A surface that mixes small aliphatic side chains, aromatic rings and carboxylates asks a binder to cover nonpolar area without leaving buried polar groups unpartnered. The site considered here, on a putative bacterial tRNA (cytidine(34)-2'-O)-methyltransferase, is such a surface, built from helices, loops and part of a strand. The binder is a 119-residue nanobody. All structures and outcomes below are computed, and none has been confirmed by experiment.

Target sequence: MLNAMPAVVLVHPQIPPNTGNIARTCAATQTPLHLIEPLGFELSDRYLKRAGLDYWPYVTLYCHPDWATFLKTAHRHGRLIAFEPAAQQIYWDFTFTESDWLVFGSEPDGIPADVLASCDAFLKIPMWQPAVRSLNLSASVAIALMEVYRQLYSSTA

Starting nanobody sequence: QVQLVESGGGVVQPGRSLRLSCAASGFTLSSYSMGWYRQAPGKQRELVAYIHGGESITRYADSVKGRFTISRDNSKNTMYLQMNSLKPEDTAVYYCARYDKRDPSKLYWGQGTQVTVSS

A model of the two together, with the target as the first chain:
Amino acid sequence: MLNAMPAVVLVHPQIPPNTGNIARTCAATQTPLHLIEPLGFELSDRYLKRAGLDYWPYVTLYCHPDWATFLKTAHRHGRLIAFEPAAQQIYWDFTFTESDWLVFGSEPDGIPADVLASCDAFLKIPMWQPAVRSLNLSASVAIALMEVYRQLYSSTA
Amino acid sequence: QVQLVESGGGVVQPGRSLRLSCAASGFTLSSYSMGWYRQAPGKQRELVAYIHGGESITRYADSVKGRFTISRDNSKNTMYLQMNSLKPEDTAVYYCARYDKRDPSKLYWGQGTQVTVSS
């Protein structure tokens, strides 16, 4: 794995199974997972165990009380890359780096305005059925993350 | 020097429309995310509409979705808020705002324009 690696940032996630599935993907890929509070659920160990996941010991997890606190921690070394259905650029046409922060919003509300205003790039995962306005959060993260790693793996020479 | 000048406010009857304008100077409007905020008497300012610097991403307060539309004309360095089907609860001072990328709590504000919706 690279000395630096991309990270996943979930802003105000509301649905525990989605976050649990994302954590599993992050554990498997050794990707840091950042959660921006408030969350729609408690992070107590008991609640996470009830979500059916024994992957939590392998997740590099960071929780932040708000976006402003996260920005102080994120540093200016990496780009904040928002995944937003309304974006014009398709994610697979974007060149990712090992320092990128992949930013995703809450299930009901998407990425808040102040978070969008902070981001350096905006990407969509294409959907051709207009009746489907968004993908499941865990699916979106998995799609985005694996494309990032595909690019990074391909560029190791 | 960053300046934001709102215009287009006024007194209208419920169900009518107004278009607010925000003329920007001292910076290129399309390089920054922008918003419209409003403040009713005795209330805190609230976000009404947001537009990203690329014009493809917008956000609206739930109370205005379907009725208000944010837009910009980059050739005029001007942002707009089209307000349709106005209601008495839309009565407020409306402010144009520019976001700061480095500090998400820091916004640059205009002077505001009054919108009054009364029957």
């Amino acid at each position: 794995m690279l000395n630096a690696m991309p990270a996943v940032v979930l802003v105000h996630p509301q649905i525990p199974p989605n976050t649990g599935n994302i954590a599993r993907t992050c554990a498997a890929t050794q990707t840091p997972l950042h959660l921006i509070e408030p969350l729609g659920f408690e992070l107590s160990d008991r609640y996470l165990k009830r979500a059916g996941l024994d992957y939590w010991p392998y997740v590099t997890l960071y929780c932040h009380p708000d976006w402003a606190t996260f920005l102080k921690t994120a540093h200016r070394h990496g780009r904040l890359i928002a995944f937003e259905p309304a974006a014009q650029q398709i994610y697979w046409d974007f060149t990712f780096t090992e320092s990128d922060w992949l930013v995703f919003g809450s299930e009901p509300d998407g990425i808040p305005a102040d978070v969008l205003a902070s981001c350096d790039a905006f990407l969509k995962i294409p959907m051709w059925q207009p009746a489907v306005r968004s993908l499941n959060l865990s699916a979106s993260v998995a799609i985005a993350l694996m494309e990032v790693y595909r690019q990074l793996y391909s560029s190791t020479a | 020097q960053v300046q934001l000048v709102e215009s287009g406010g006024g007194v209208v009857q419920p169900g009518r429309s107004l278009r607010l304008s925000c003329a920007a100077s001292g910076f290129t409007l399309s390089s920054y995310s922008m918003g419209w905020y409003r403040q009713a008497p005795g209330k805190q300012r609230e976000l009404v509409a947001y537009i990203h610097g690329g014009e493809s991403i917008t956000r609206y307060a739930d109370s205005v979705k379907g009725r208000f539309t944010i837009s910009r004309d980059n050739s005029k360095n001007t942002m707009y808020l089209q307000m349709n089907s106005l209601k008495p609860e839309d009565t407020a001072v409306y402010y144009c705002a520019r976001y700061d990328k480095r500090d998400p709590s820091k916004l640059y504000w205009g002077q505001g324009t009054q919108v009054t919706v009364s029957s």

Numbering is sequential along each chain and follows no antibody scheme; all mutations are in the binder. In the starting model, binder S33, Y50 and Y99 gather around the target helix bearing A113, L116 and A117. In CDR2, H52 and I57 meet the target's strand residue F122, and R59 pairs with target E84. In CDR3, P104 rests against target W67, L71 and D114. This design serves as the best design so far until a variant surpasses it.

The S33Q variant's affinity is estimated to be far lower than that of the starting design. S33, in CDR1, lies against target A117, whereas the glutamine variant cannot be placed reliably on the target. A longer side chain probably lacks room so close to the helix.

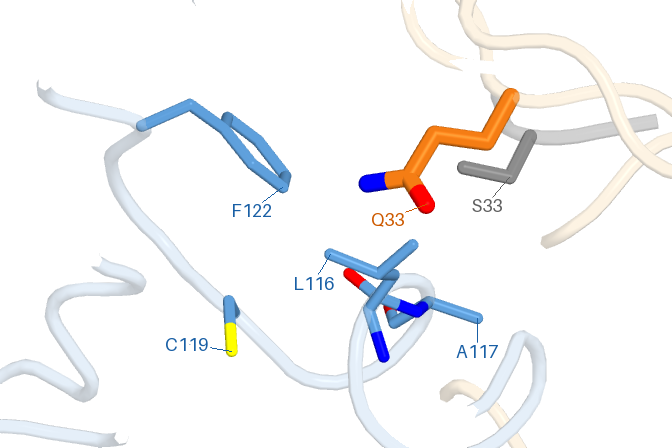
Binder mutation S33Q beside target L116, A117, C119 and F122, with the old side chain gray, the new one orange and target residues blue. Here and below, any dashes link polar atoms that lie close in one sampled model; some don't hold up in repeat predictions, and the text doesn't count them.

For the H52E/Y99K variant, the interface is predicted to bind much worse. Binder H52 originally contacts target F122, and binder Y99 covers target A117; with both rings exchanged for flexible, charged side chains, no dependable complex emerges. Charge may suit these nonpolar partners poorly, although the two mutations cannot be judged separately.

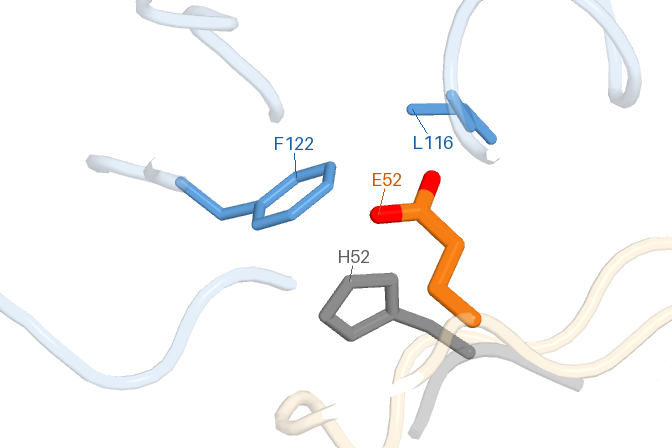
H52E near target L116 and F122, with the variant superimposed on the earlier design's pose.

The K101P variant is expected to bind about as tightly as the starting design, and is not carried forward. K101, in CDR3, only grazes target A117, and proline similarly brushes target A117 and S118. The lysine side chain appears to contribute little in this background.

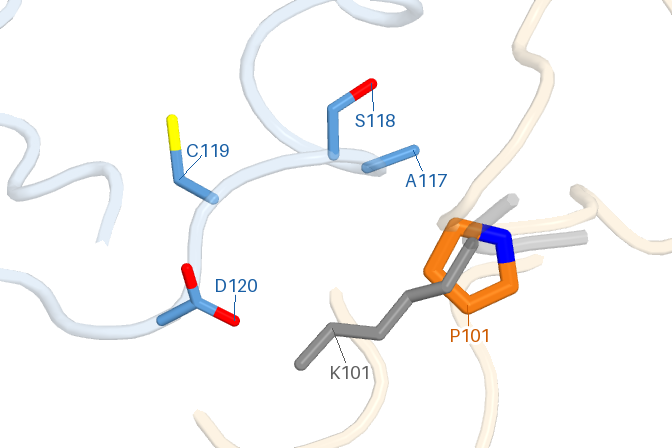
K101P beside target A117, S118, C119 and D120.

The estimated affinity of the K101L variant is far below that of the starting design. The lysine's light contact with target A117 gives way to an uncertain binding mode. Since proline also removes the charge and is tolerated, charge loss alone is an unlikely cause. Leucine might alter the loop's conformation, but the contacts do not settle this.

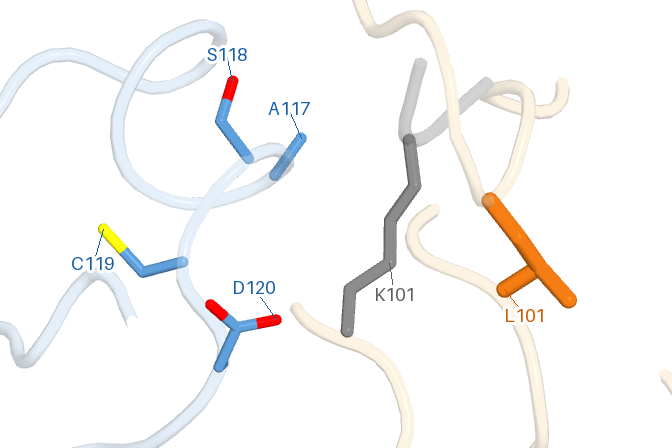
K101L beside target A117, S118, C119 and D120.

With H52F, the modelled interface binds much worse. Histidine sits against target F122, yet phenylalanine, seemingly a natural partner for that ring, leaves the nanobody without a well-defined position. Aromaticity appears insufficient here, and the smaller size or polar nitrogens of histidine may matter.

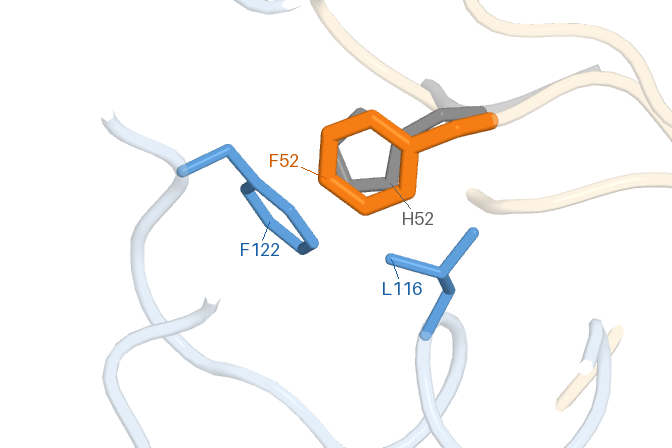
H52F beside target L116 and F122.

The S33N/G53R variant is predicted to bind far less tightly than the starting design. Binder S33 contacts target A117, while G53, in CDR2, has no persistent partner; the variant gives no trustworthy arrangement to compare. Asparagine could crowd the helix, or replacing glycine could strain CDR2, and this pair does not distinguish the two.

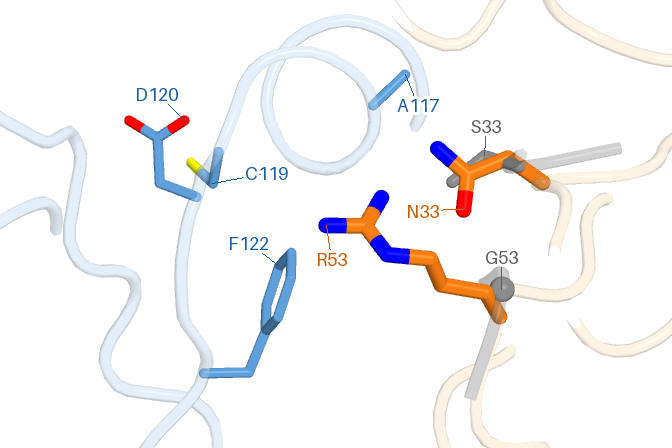
S33N and G53R with target A117, C119, D120 and F122.

The R59N variant's affinity is estimated to be much lower than the starting design's. Binder R59 forms a salt bridge with target E84, donates a hydrogen bond to the backbone of target I111 and lies along target L116. With asparagine, the complex is no longer predicted reliably. A short, neutral amide cannot form the salt bridge and probably cannot span these partners.

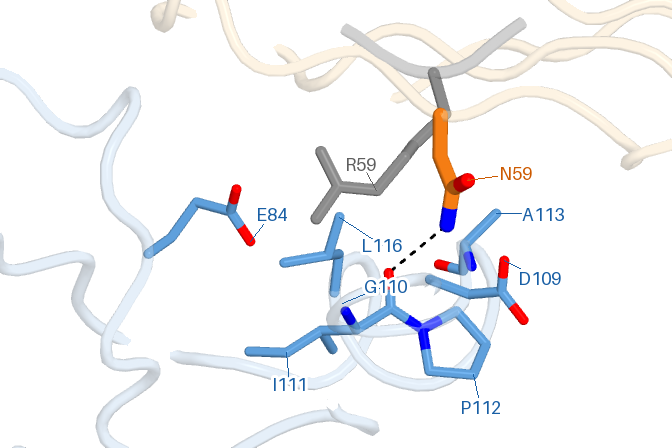
R59N among target residues including E84, I111 and L116.

For H52Y/R102V, computed binding is much worse. Binder H52 touches target F122 beforehand, and R102, in CDR3, makes no lasting contact; afterwards the docking geometry is unresolved. The result agrees with H52F in suggesting that a larger ring fits poorly, though R102V may also contribute.

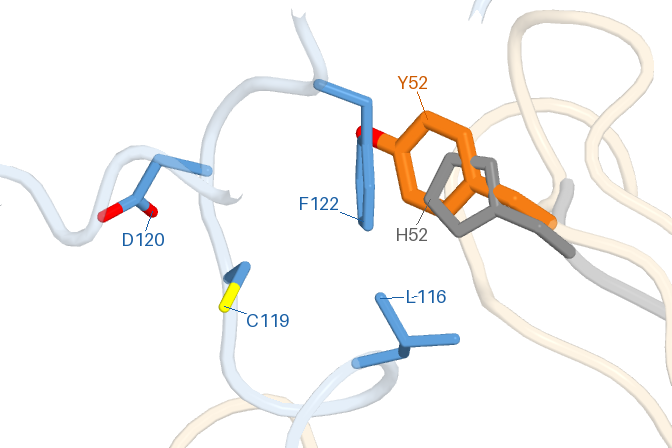
H52Y beside target L116, C119, D120 and F122.

The variant carrying S33N alone is expected to bind far less tightly than the starting design. Serine's contact with target A117 is again replaced by an ill-defined complex, so G53R is not needed for such a loss. With both asparagine and glutamine disfavored, limited space is a reasonable inference.

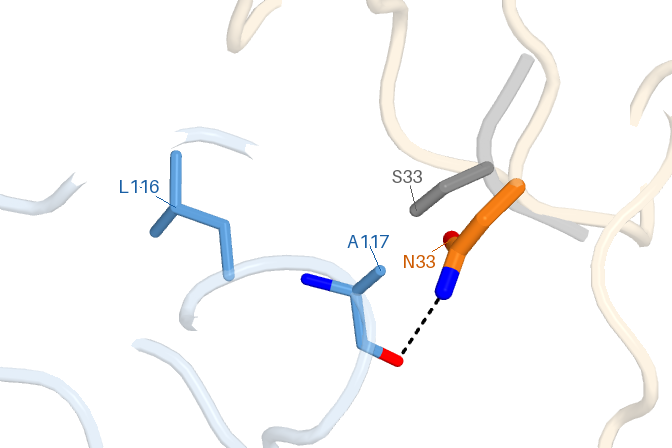
S33N beside target L116 and A117.

The estimated affinity of R59K/P104I falls far below that of the starting design. Binder R59 engages target E84, I111 and L116, and binder P104 meets target W67, L71 and D114, but no contacts can be assigned securely to their replacements. Lysine keeps the charge without arginine's broad hydrogen-bonding group, and isoleucine releases proline's backbone constraint. Either change, or both, could be responsible.

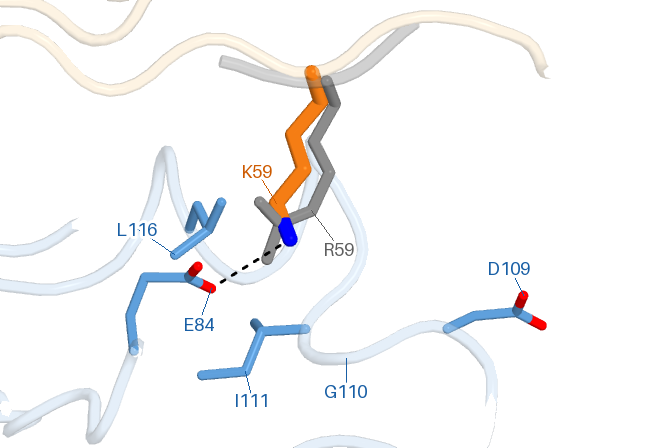
R59K with target E84, D109, G110, I111 and L116.

For the S56H variant, the interface is predicted to bind better, and it becomes the best design so far. Both serine and histidine at this CDR2 position only skim the target loop residues A86 and Q88. The imidazole might complement the edge of the site more fully, but the unchanged contacts do not explain the gain.

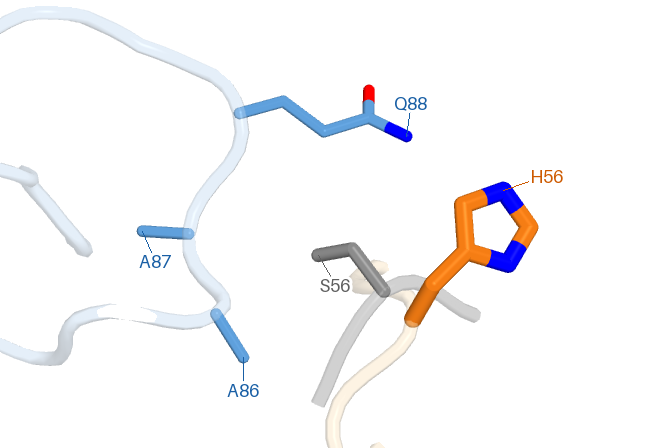
S56H beside target A86, A87 and Q88.

Adding Y99A gives a variant expected to bind far less tightly than the S56H design. The tyrosine, in CDR3, covers target A117, and without its ring the nanobody finds no convincing placement. A methyl group probably leaves a gap over the helix and may also deprive the loop of support.

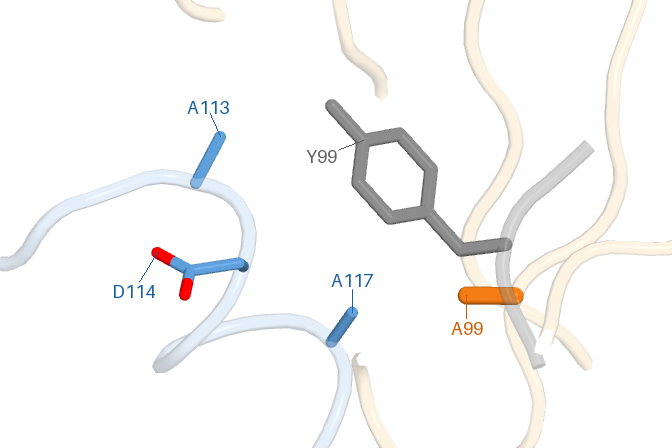
Y99A beside target A113, D114 and A117.

The P104Y variant's affinity is estimated to be far lower than that of the S56H design. In this background the proline lies against target W67 and L71, whereas the tyrosine variant's orientation is uncertain. This hydrophobic patch may accommodate a compact, rigid ring more readily than a projecting phenol.

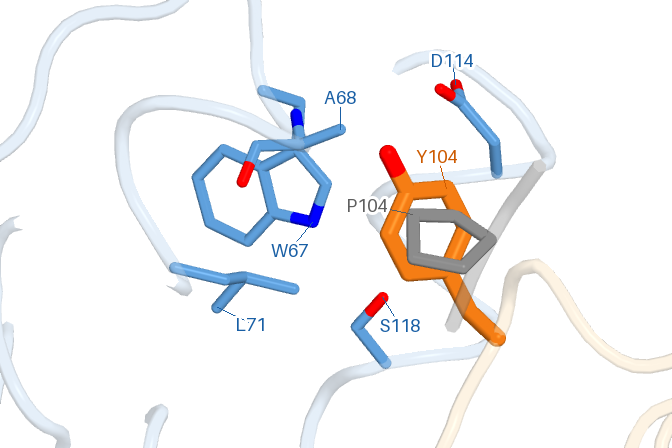
P104Y with target W67, A68, L71, D114 and S118.

With R102Y/S105K, the modelled interface binds better, and both mutations join S56H in the best design so far. Neither original CDR3 residue contacts the target consistently. Binder Y102 now brushes target L71, and binder K105 rests on target A68, presumably through its methylene groups. Wider coverage of this helix could account for the gain, but neither mutation can be credited alone.

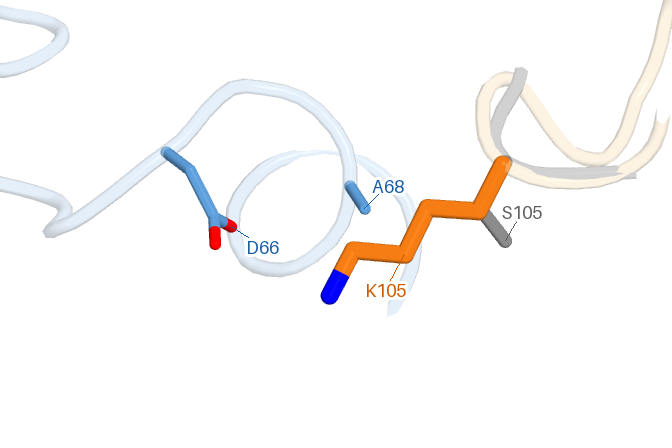
S105K beside target D66 and A68.

The D100N variant is predicted to bind more tightly than the best design so far, and the mutation is retained. Neither aspartate nor asparagine at this CDR3 position keeps contact with the target. The neighboring binder residue K101, however, gains a backbone hydrogen bond to target S118 and packs against it. Removing a charge while preserving shape may let the loop settle closer to a region flanked by target D114 and D120.

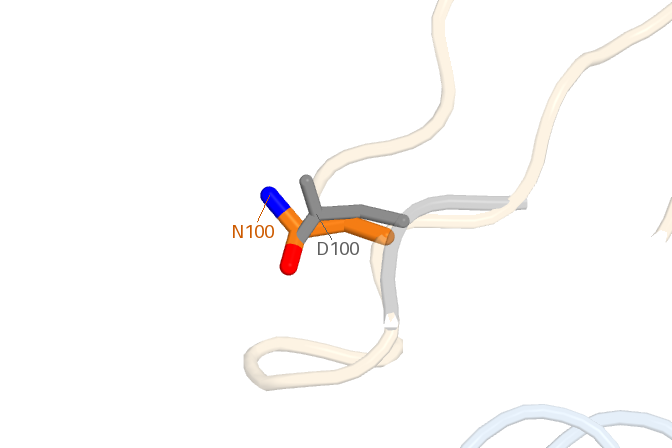
D100N, with no target residue near enough to be drawn.

The estimated affinity of P104M is lower than that of the best design so far, so proline stays. Proline here contacts target W67, A68 and L71; methionine keeps the first two and exchanges L71 for target D114. Binder K101 gains packing against target D120 but loses its backbone hydrogen bond to target S118, and binder K105 leaves target A68. The flexible replacement seems to disturb neighboring parts of CDR3.

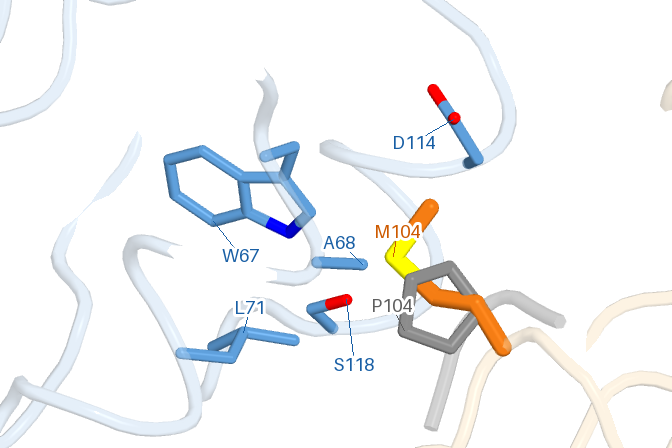
P104M with target W67, A68, L71, D114 and S118.

For P104Y, now made in the design that carries D100N, predicted binding is much worse, and the mutation is discarded. Tyrosine retains proline's contacts with target W67, A68 and L71, adds target D114 and hydrogen-bonds to the backbone of A68. Meanwhile, binder K101 loses its hydrogen bond and packing with target S118, along with a salt bridge to target D120. The local gains are apparently outweighed by losses elsewhere in the loop.

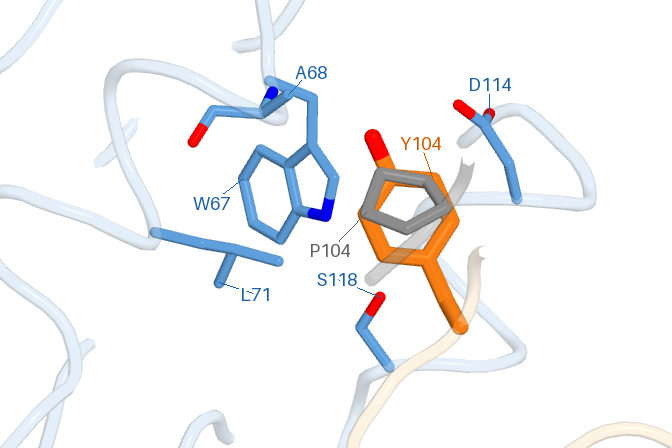
P104Y in the D100N-containing background, with target W67, A68, L71, D114 and S118.

The best design overall carries S56H, D100N, R102Y and S105K. It is predicted to bind far better than the starting nanobody, and its interface is modelled with confidence.

Final nanobody sequence: QVQLVESGGGVVQPGRSLRLSCAASGFTLSSYSMGWYRQAPGKQRELVAYIHGGEHITRYADSVKGRFTISRDNSKNTMYLQMNSLKPEDTAVYYCARYNKYDPKKLYWGQGTQVTVSS

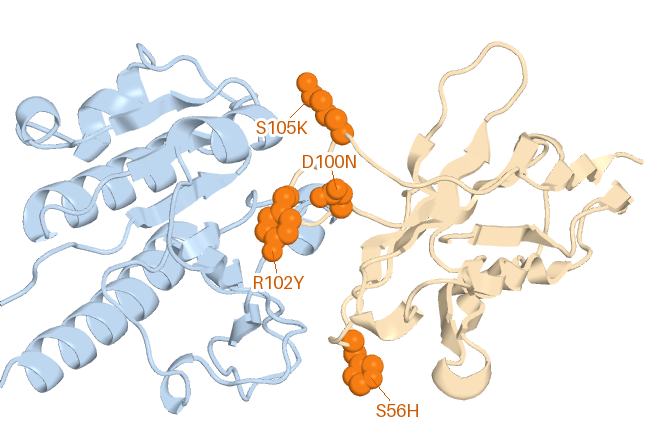
The final complex, with the target pale blue, the binder pale orange and side chains that differ from the start as orange spheres.

The predictions favor a binder that fits closely around target A117, with a small serine at binder position 33 and tyrosines at 50 and 99. Y50 covers target A113 and L116 and hydrogen-bonds to the A117 backbone, while Y99 covers target D114 and A117. Target F122 is met by binder H52, E55 and I57, and arginine at binder position 59 links target E84, I111 and L116. The roles of binder Y50, E55 and I57 rest on modelled contacts alone, as these positions are not varied.

In CDR3, the predictions favor proline at 104 against target W67, A68 and L71, and a loop arrangement that brings K101 to target S118 and D120. The computed gains come from initially peripheral binder positions: histidine at 56, a neutral amide at 100, and tyrosine at 102 together with lysine at 105. The predictions disfavor larger amides at 33, phenylalanine at 52, short side chains at 59 or 99, leucine at 101, and bulkier residues at 104, even where these add contacts of their own.